Substitutions in a minibinder against protein-L-isoaspartate O-methyltransferase

The target was protein-L-isoaspartate O-methyltransferase from Acidobacteriota.

Target sequence: MGNGRNGDAVPSPQSPGRQGTSDVNGDWRGECERMVQDQIAARGLRDARVLSAMREVPRHLFVPAALRQHAYDDGALPIGEGQTISQPYIVAAMTEAARLRQGDRVLEIGTGSGYQAAVLGRLVDQVLSIERMVGLARRAHDALQSLGLEGVHLVVADGVEALRPGLVFDAVIVTAGAPAVSDRLRARLADGGRLIIPVGPLDIQTLLLVERQGRNFTESSLGGCVFVPLIGRSGWSSPQG

Starting binder sequence: MIKLKAKVKDKDGEEVDVEIEVDESGNNSEINGVTPELYDEVMKEVDKLPEDDKEKIKKVLDEYIKDD

Predicted starting complex, target first:
Amino acid sequence: MGNGRNGDAVPSPQSPGRQGTSDVNGDWRGECERMVQDQIAARGLRDARVLSAMREVPRHLFVPAALRQHAYDDGALPIGEGQTISQPYIVAAMTEAARLRQGDRVLEIGTGSGYQAAVLGRLVDQVLSIERMVGLARRAHDALQSLGLEGVHLVVADGVEALRPGLVFDAVIVTAGAPAVSDRLRARLADGGRLIIPVGPLDIQTLLLVERQGRNFTESSLGGCVFVPLIGRSGWSSPQG
Amino acid sequence: MIKLKAKVKDKDGEEVDVEIEVDESGNNSEINGVTPELYDEVMKEVDKLPEDDKEKIKKVLDEYIKDD
Repeated sequence: MGNGRNGDAVPSPQSPGRQGTSDVNGDWRGECERMVQDQIAARGLRDARVLSAMREVPRHLFVPAALRQHAYDDGALPIGEGQTISQPYIVAAMTEAARLRQGDRVLEIGTGSGYQAAVLGRLVDQVLSIERMVGLARRAHDALQSLGLEGVHLVVADGVEALRPGLVFDAVIVTAGAPAVSDRLRARLADGGRLIIPVGPLDIQTLLLVERQGRNFTESSLGGCVFVPLIGRSGWSSPQG
Repeated sequence: MIKLKAKVKDKDGEEVDVEIEVDESGNNSEINGVTPELYDEVMKEVDKLPEDDKEKIKKVLDEYIKDD
């Protein structure tokens, strides 16, 4: 049974045999390889490019210092401002579902820690990521800059309304749960574009793949998930604690 | 790192803080406070920068912000 969670994982056991005292600063590649093997490949994700990108991104740089010993655990972690860094499996699953090509233009909505943006930046030449909270955006920018990734641009804004009106993307990845797929988001898809978005009530969502073909859109389910709420014109008006 | 920090006025005359950072290669950026409606006012501030810095910031703003 796949865990369809983004943001907050559906409870699953921690990987057997993992100890809470690993030194991720010194041996993060070993921890990262175990994460990819045990949490991602073992769950059936087979896209070699996505698996390689997951191996190359030092996830521990995207978590608060107090939580770095947990960076490679099979789950989401809090990053402040009521936000989370998504479970590694969910990041990989959303990335694979987007069916990326190197020349694709990719939009992320909800930069958060910057981890998803970093994974995308290993796969495509152009990533634009939107974050409404300036503090999160600044920390994400610092982390992304430290990796020397090319073509990753952050915009501090409430939504796609901050972008020029005619800008479209080959893939749009939304890392927060929305009540519905808005027309504003559909309008940002190029022909053949893919939108990956959690949709549903605040306590549980379905991860949807929306594909554009001309004027038509198709939707399919990628499974159940739980994300923090997307706030803005394409999401909720408030977090509704 | 190329940095611009400025205050500009929106259509209602209200001050908006603008902050733009672009690395020296132009490959990474953070854009805060800029919208299509503010583009012209922001470019007045960008135009005060050295030509190379101006061109790198303008490239990013034209790609993502400037209305047609």

All structures and binding changes described here came from computer predictions, not laboratory measurements.

Changing the binder's Tyr64 to Asn, in its second helix, decreased predicted affinity. The tyrosine had rested against the target's Leu128 and His153 and made a backbone hydrogen bond with Arg164. Asparagine kept the Leu128 and Arg164 contacts but lost His153, and the salt bridge from binder Glu63 to target Arg105 also disappeared. A small polar side chain probably covered this patch less well than a ring. The starting design remained the template for the next variant.

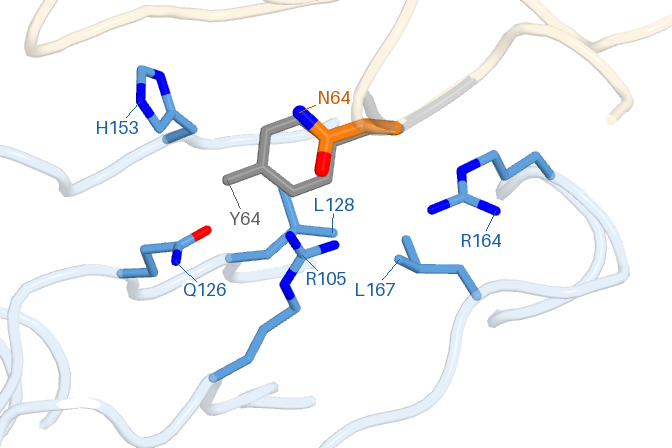
Tyr64 to Asn near target Arg105, Leu128, His153 and Arg164, with the old side chain in gray, the new one in orange and target residues in blue. Each close-up shows one of several predicted models, with close polar atoms joined by dashes; the text follows the consensus of the predictions, so the two can differ.

Glu19 to Ser, in the binder's second strand, left predicted affinity about the same. The glutamate had formed a salt bridge with target Arg138, whereas serine made no lasting contact. That bridge seemed dispensable, perhaps because the binder's Glu21 and Glu30 also paired with the same arginine. The template kept Glu19.

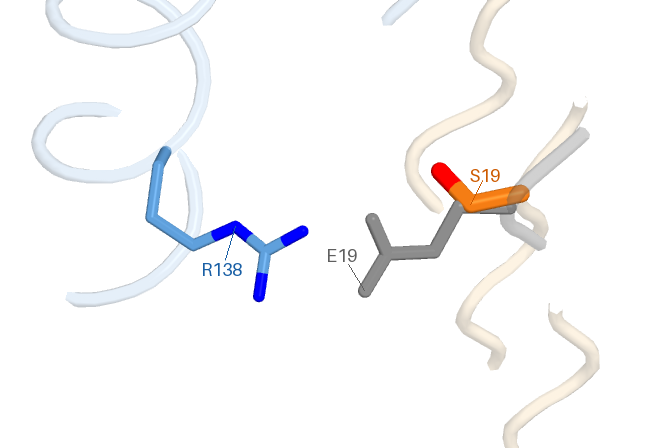
Glu19 to Ser beside target Arg138.

Ser29 to Gln, in the third strand, was predicted to bind far worse and was dropped. Both residues hydrogen bonded to target His153 and paired with the backbone of Leu154, and glutamine even added packing against His153. Elsewhere, however, binder Asn27 lost its backbone bond to target Val152, Glu30 came away from target His141, and Met1 left target Gln145. The longer side chain may have disturbed how this strand lay along the target's own.

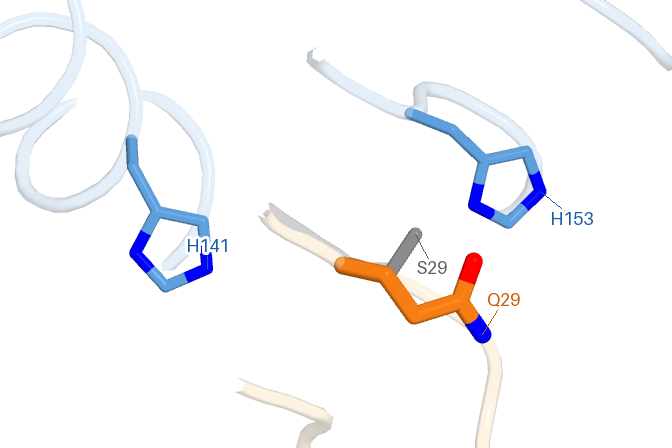
Ser29 to Gln with target His141 and His153.

With Glu21 to Arg, in the second strand, predicted affinity increased. The glutamate had paired with Arg138 on a target helix. Arginine instead formed a salt bridge with Asp142, one turn further along, despite placing its positive charge near Arg138. Binder Pro36 also gained contact with target Leu163, while Met1 lost Gln145. Engaging a new partner was plausibly worth more than offering Arg138 another acid. This variant became the template.

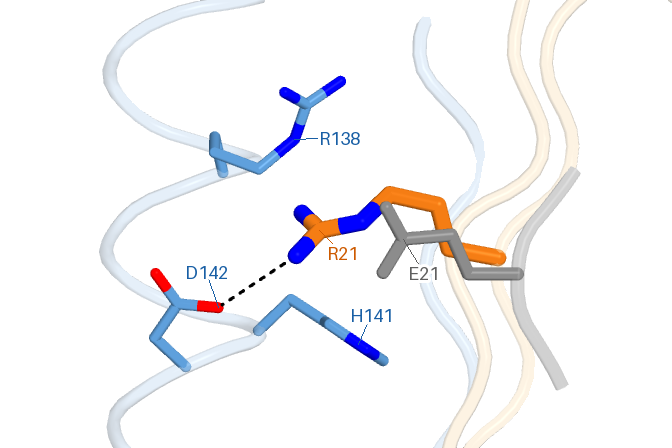
Glu21 to Arg with target Arg138, His141 and Asp142.

Combining Arg21 to Pro, Asn27 to Asp and Lys66 to Ala gave a far poorer predicted binder. The complex could not be modelled reliably, so the new contacts were unknown. In the template, Arg21 had paired with target Asp142, the loop residue Asn27 had touched target Glu150 and bonded to the backbone of Gly151 and Val152, and Lys66, also in a loop, had only grazed target Arg164. Proline can disrupt a strand and aspartate might repel Glu150, but no single substitution could be blamed. None was kept.

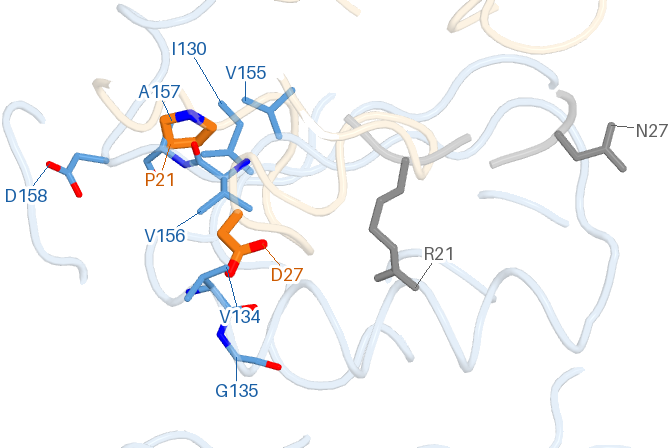
Asn27 to Asp and Arg21 to Pro, with the variant overlaid on the template's pose and target residues including Val134, Val155, Val156 and Asp158 drawn.

Asn32 to Gln, in the third strand, made no appreciable difference to predicted binding. Asparagine had leaned on target Val156, and the longer glutamine reached Val134 as well. The added contact brought no evident benefit, so Asn32 stayed.

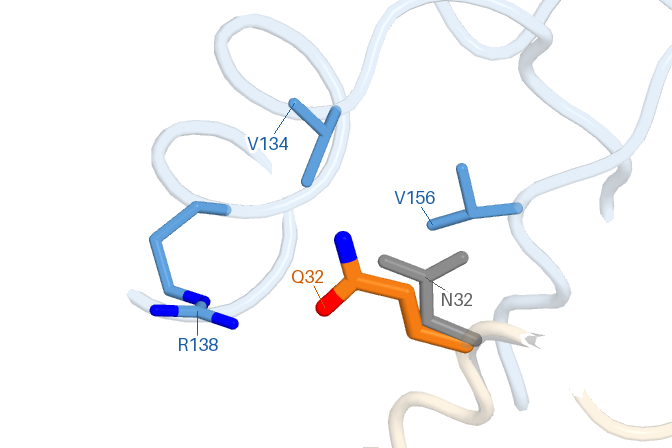
Asn32 to Gln near target Val134, Arg138 and Val156.

Pro36 to Val, Asp62 to Glu and Ile65 to Met together were expected to reduce affinity greatly. In the first helix, Val36 kept proline's contact with target Leu163 and added Arg164. In the second, Glu62 skimmed target Arg164 just as aspartate had, and Met65 settled against target Val155, where isoleucine had only brushed Ala162 and Arg164. Binder Asp23 lost its contact with target Gln145. These modest shifts did not explain so large a decline, and the template was unchanged.

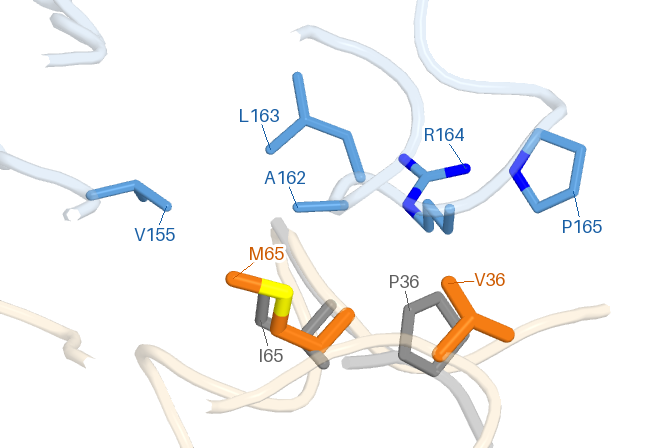
Pro36 to Val and Ile65 to Met with target Val155 and Ala162 through Pro165.

Ile31 to Leu, in the third strand, was predicted to bind about as well as the template. Either residue made backbone hydrogen bonds with target Leu154 and Val156 and lay against Val155, and binder Pro36 picked up target Ala162. The two similar hydrophobic side chains appeared interchangeable, and isoleucine was retained.

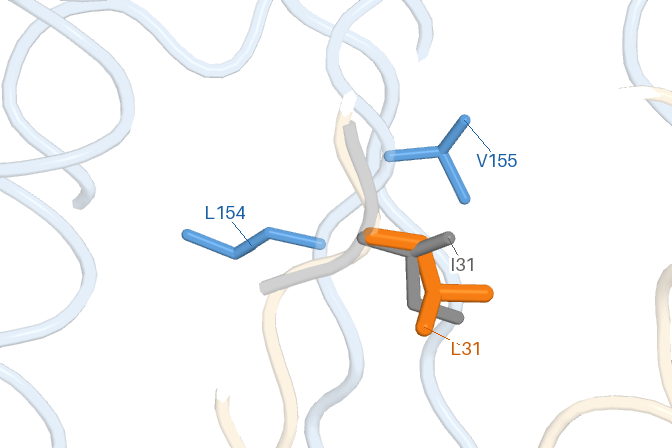
Ile31 to Leu beside target Leu154 and Val155.

Predicted affinity decreased with Arg21 to Gly. The salt bridge to target Asp142 vanished, and glycine made no persistent contact in its place. Relief from the like charge of target Arg138 apparently did not compensate, and glycine may also have loosened the strand. Arg21 stayed in the template.

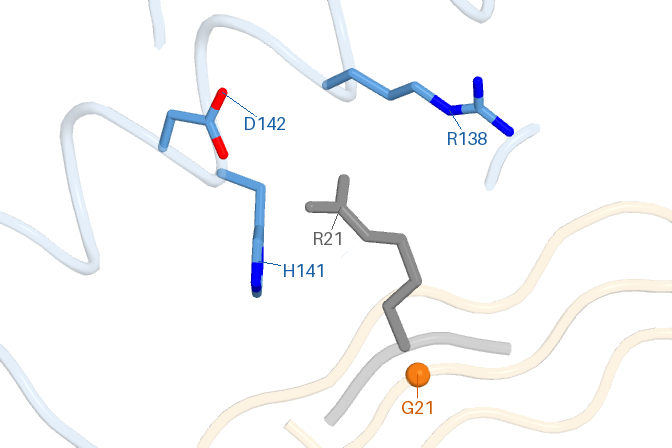
Arg21 to Gly with target Arg138, His141 and Asp142.

Asp67 to Asn, in the binder's C-terminal loop, had essentially no effect on predicted affinity. Both side chains sat against target Pro165, suggesting that this contact did not depend on charge. The substitution was not carried forward.

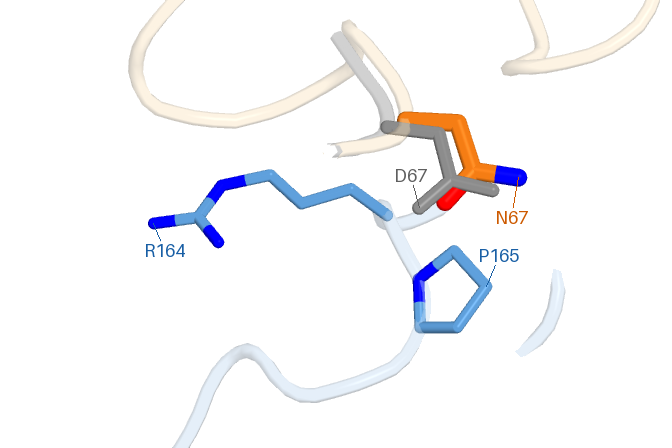
Asp67 to Asn near target Arg164 and Pro165.

Tyr64 to Glu produced a much poorer predicted binder. Like asparagine, glutamate held on to target Leu128 and the Arg164 backbone but lost His153, and binder Glu63 again lost target Arg105. Binder Ser29 also gave up a backbone bond to target Val152, and Pro36 left target Leu163. Putting a charge against a leucine probably compounded the loss of the ring. Tyrosine stayed.

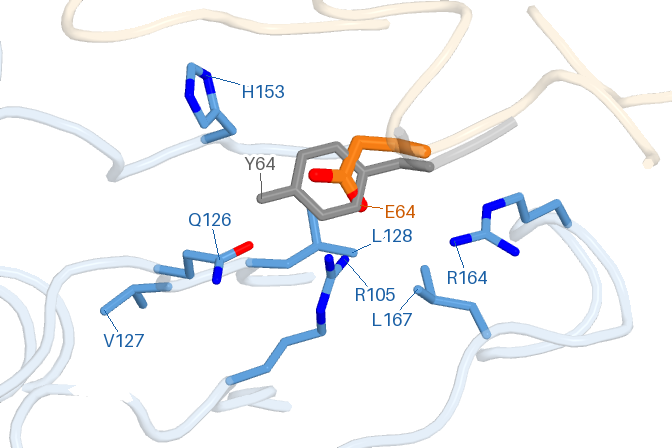
Tyr64 to Glu among target residues including Arg105, Leu128, His153 and Arg164.

Ile31 to Phe was expected to enhance affinity. Phenylalanine preserved the backbone bonds to target Leu154 and Val156 but lost the packing on Val155. The gains lay elsewhere: binder Glu30 reached target Ala137, and Pro36 met target Ala162 and Pro165, although Tyr64 slipped off target His153. The ring may have helped indirectly, by shifting how the binder sat. This variant became the template.

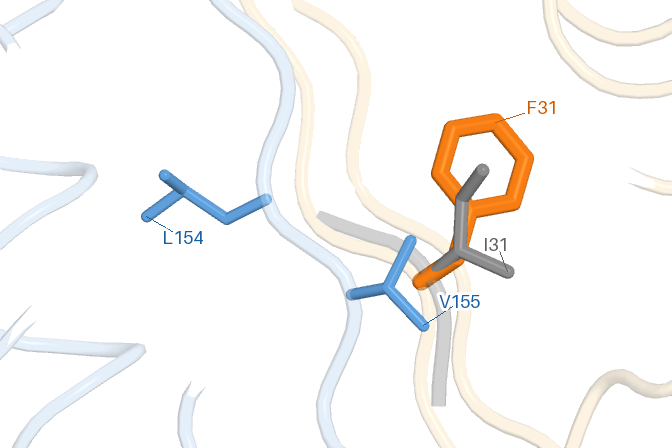
Ile31 to Phe beside target Leu154 and Val155.

A variant with Asp23 to Ser, Glu30 to Leu and Phe31 to Ile was predicted to bind better. At loop position 23, both residues made only glancing contact with target Gln145. In the third strand, Leu30 gave up glutamate's salt bridge to target Arg138, kept the packing on Ala137, Arg138 and His141, and added Leu154. Ile31 recovered its contact with target Val155.

Around these positions, binder Arg21 gained packing on target His141, and Ser25 and Asn27 gained hydrogen bonds to target Glu150 and His153, respectively. Binder Asn27 and Asn28 lost their bonds to the target's Val152 backbone, and Pro36 left target Pro165. Leucine plausibly suited the partly nonpolar surface between the target's helix and strand, but its effect was not isolated. All three substitutions entered the template.

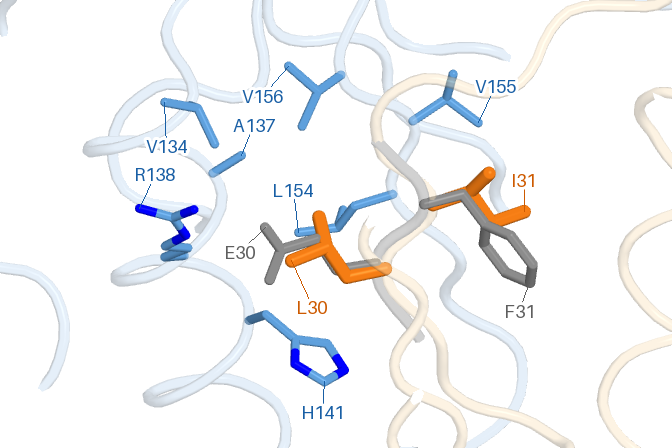
Glu30 to Leu and Phe31 to Ile with target residues including Ala137, Arg138, His141, Leu154 and Val155.

Tyr64 to Phe left predicted affinity roughly level. Phenylalanine kept the contacts with target Leu128, His153 and Arg164 and added Gln126 and Leu167. Binder Glu63 gained a hydrogen bond to target Gln126, while Asn28 lost its packing on target Gln145. Taken with the asparagine and glutamate results, this suggested that the ring mattered and the hydroxyl did not. The template kept tyrosine.

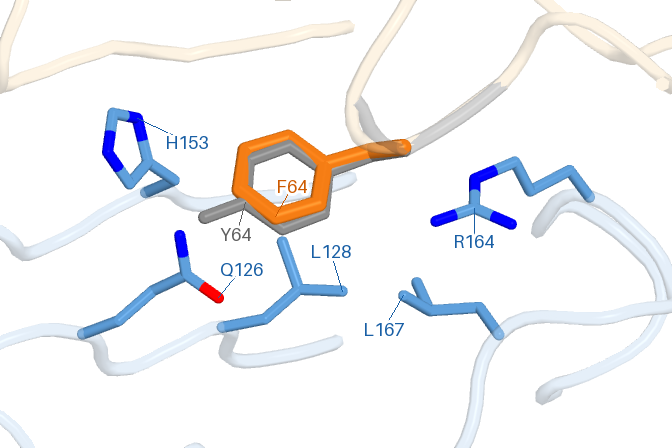
Tyr64 to Phe with target Gln126, Leu128, His153, Arg164 and Leu167.

Asn28 to Tyr, Val46 to Ile and Glu63 to Lys jointly decreased predicted affinity. In the third strand, Asn28 had hydrogen bonded to target His141, Gln145 and the Leu149 backbone. Tyrosine replaced that network with a bond to the His141 backbone and packing on His141, Leu144, Gln145 and Val152. Position 46, in the first helix, had no stable target contact either way. Lys63 kept the backbone bond to target Arg164 but traded the Arg105 salt bridge for a hydrogen bond to Gln126.

Binder Arg21 and Leu30 also came off target Arg138, and Asn27 exchanged its bond to target His153 for one to Val152. The lost polar pairings may have outweighed the new packing, though the substitutions could not be judged separately. The variant was set aside.

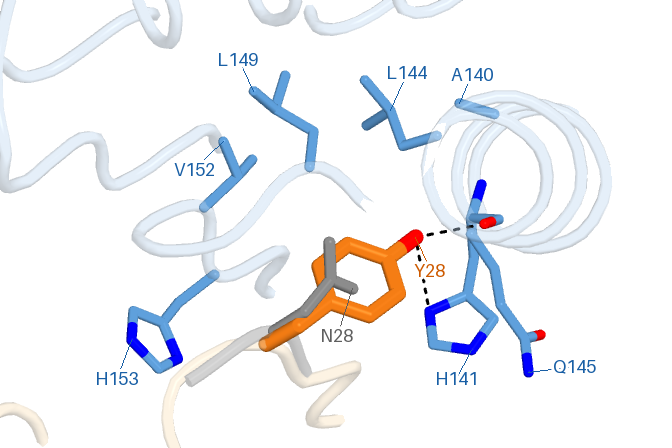
Asn28 to Tyr with target residues including His141, Leu144, Gln145, Leu149 and Val152.

The best design overall differed from the start by Glu21 to Arg, Asp23 to Ser and Glu30 to Leu. It was a far better predicted binder, with a confidently modelled interface.

Final binder sequence: MIKLKAKVKDKDGEEVDVEIRVSESGNNSLINGVTPELYDEVMKEVDKLPEDDKEKIKKVLDEYIKDD

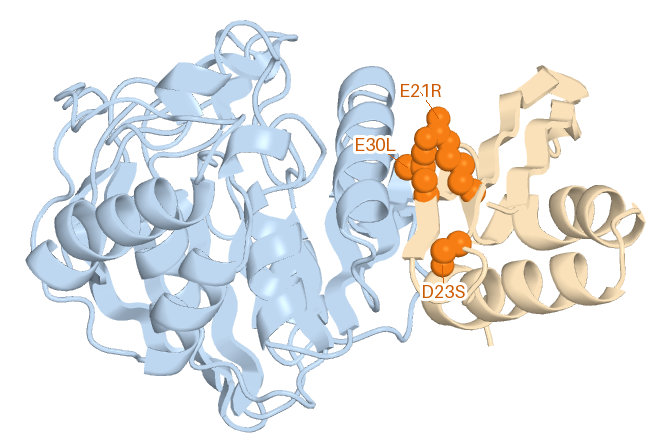
The final complex, with the target in pale blue, the binder in pale orange and side chains that differ from the start as orange spheres.

Overall, the predictions favored a binder whose residues 27 to 31 paired backbone to backbone with the target's Gly151 to Val156. Along that stretch, they preferred small Ser29 to glutamine and accepted isoleucine, leucine or phenylalanine at 31, with phenylalanine ahead when changed alone. Polar Asn28 and hydrophobic Leu30 belonged to the best design, though they and Ser23 were only assessed in combinations. On either side of the strand, the predictions favored Arg21 reaching target Asp142 and an aromatic residue at 64 over target Leu128, with neighboring Glu63 paired to target Arg105. Binder positions 19, 32 and 67 tolerated the substitutions tried.

The choices to avoid, by these predictions, were a longer side chain at 29, glycine at 21, and asparagine or glutamate at 64. Neither extra packing nor more acids around target Arg138 reliably improved predicted binding.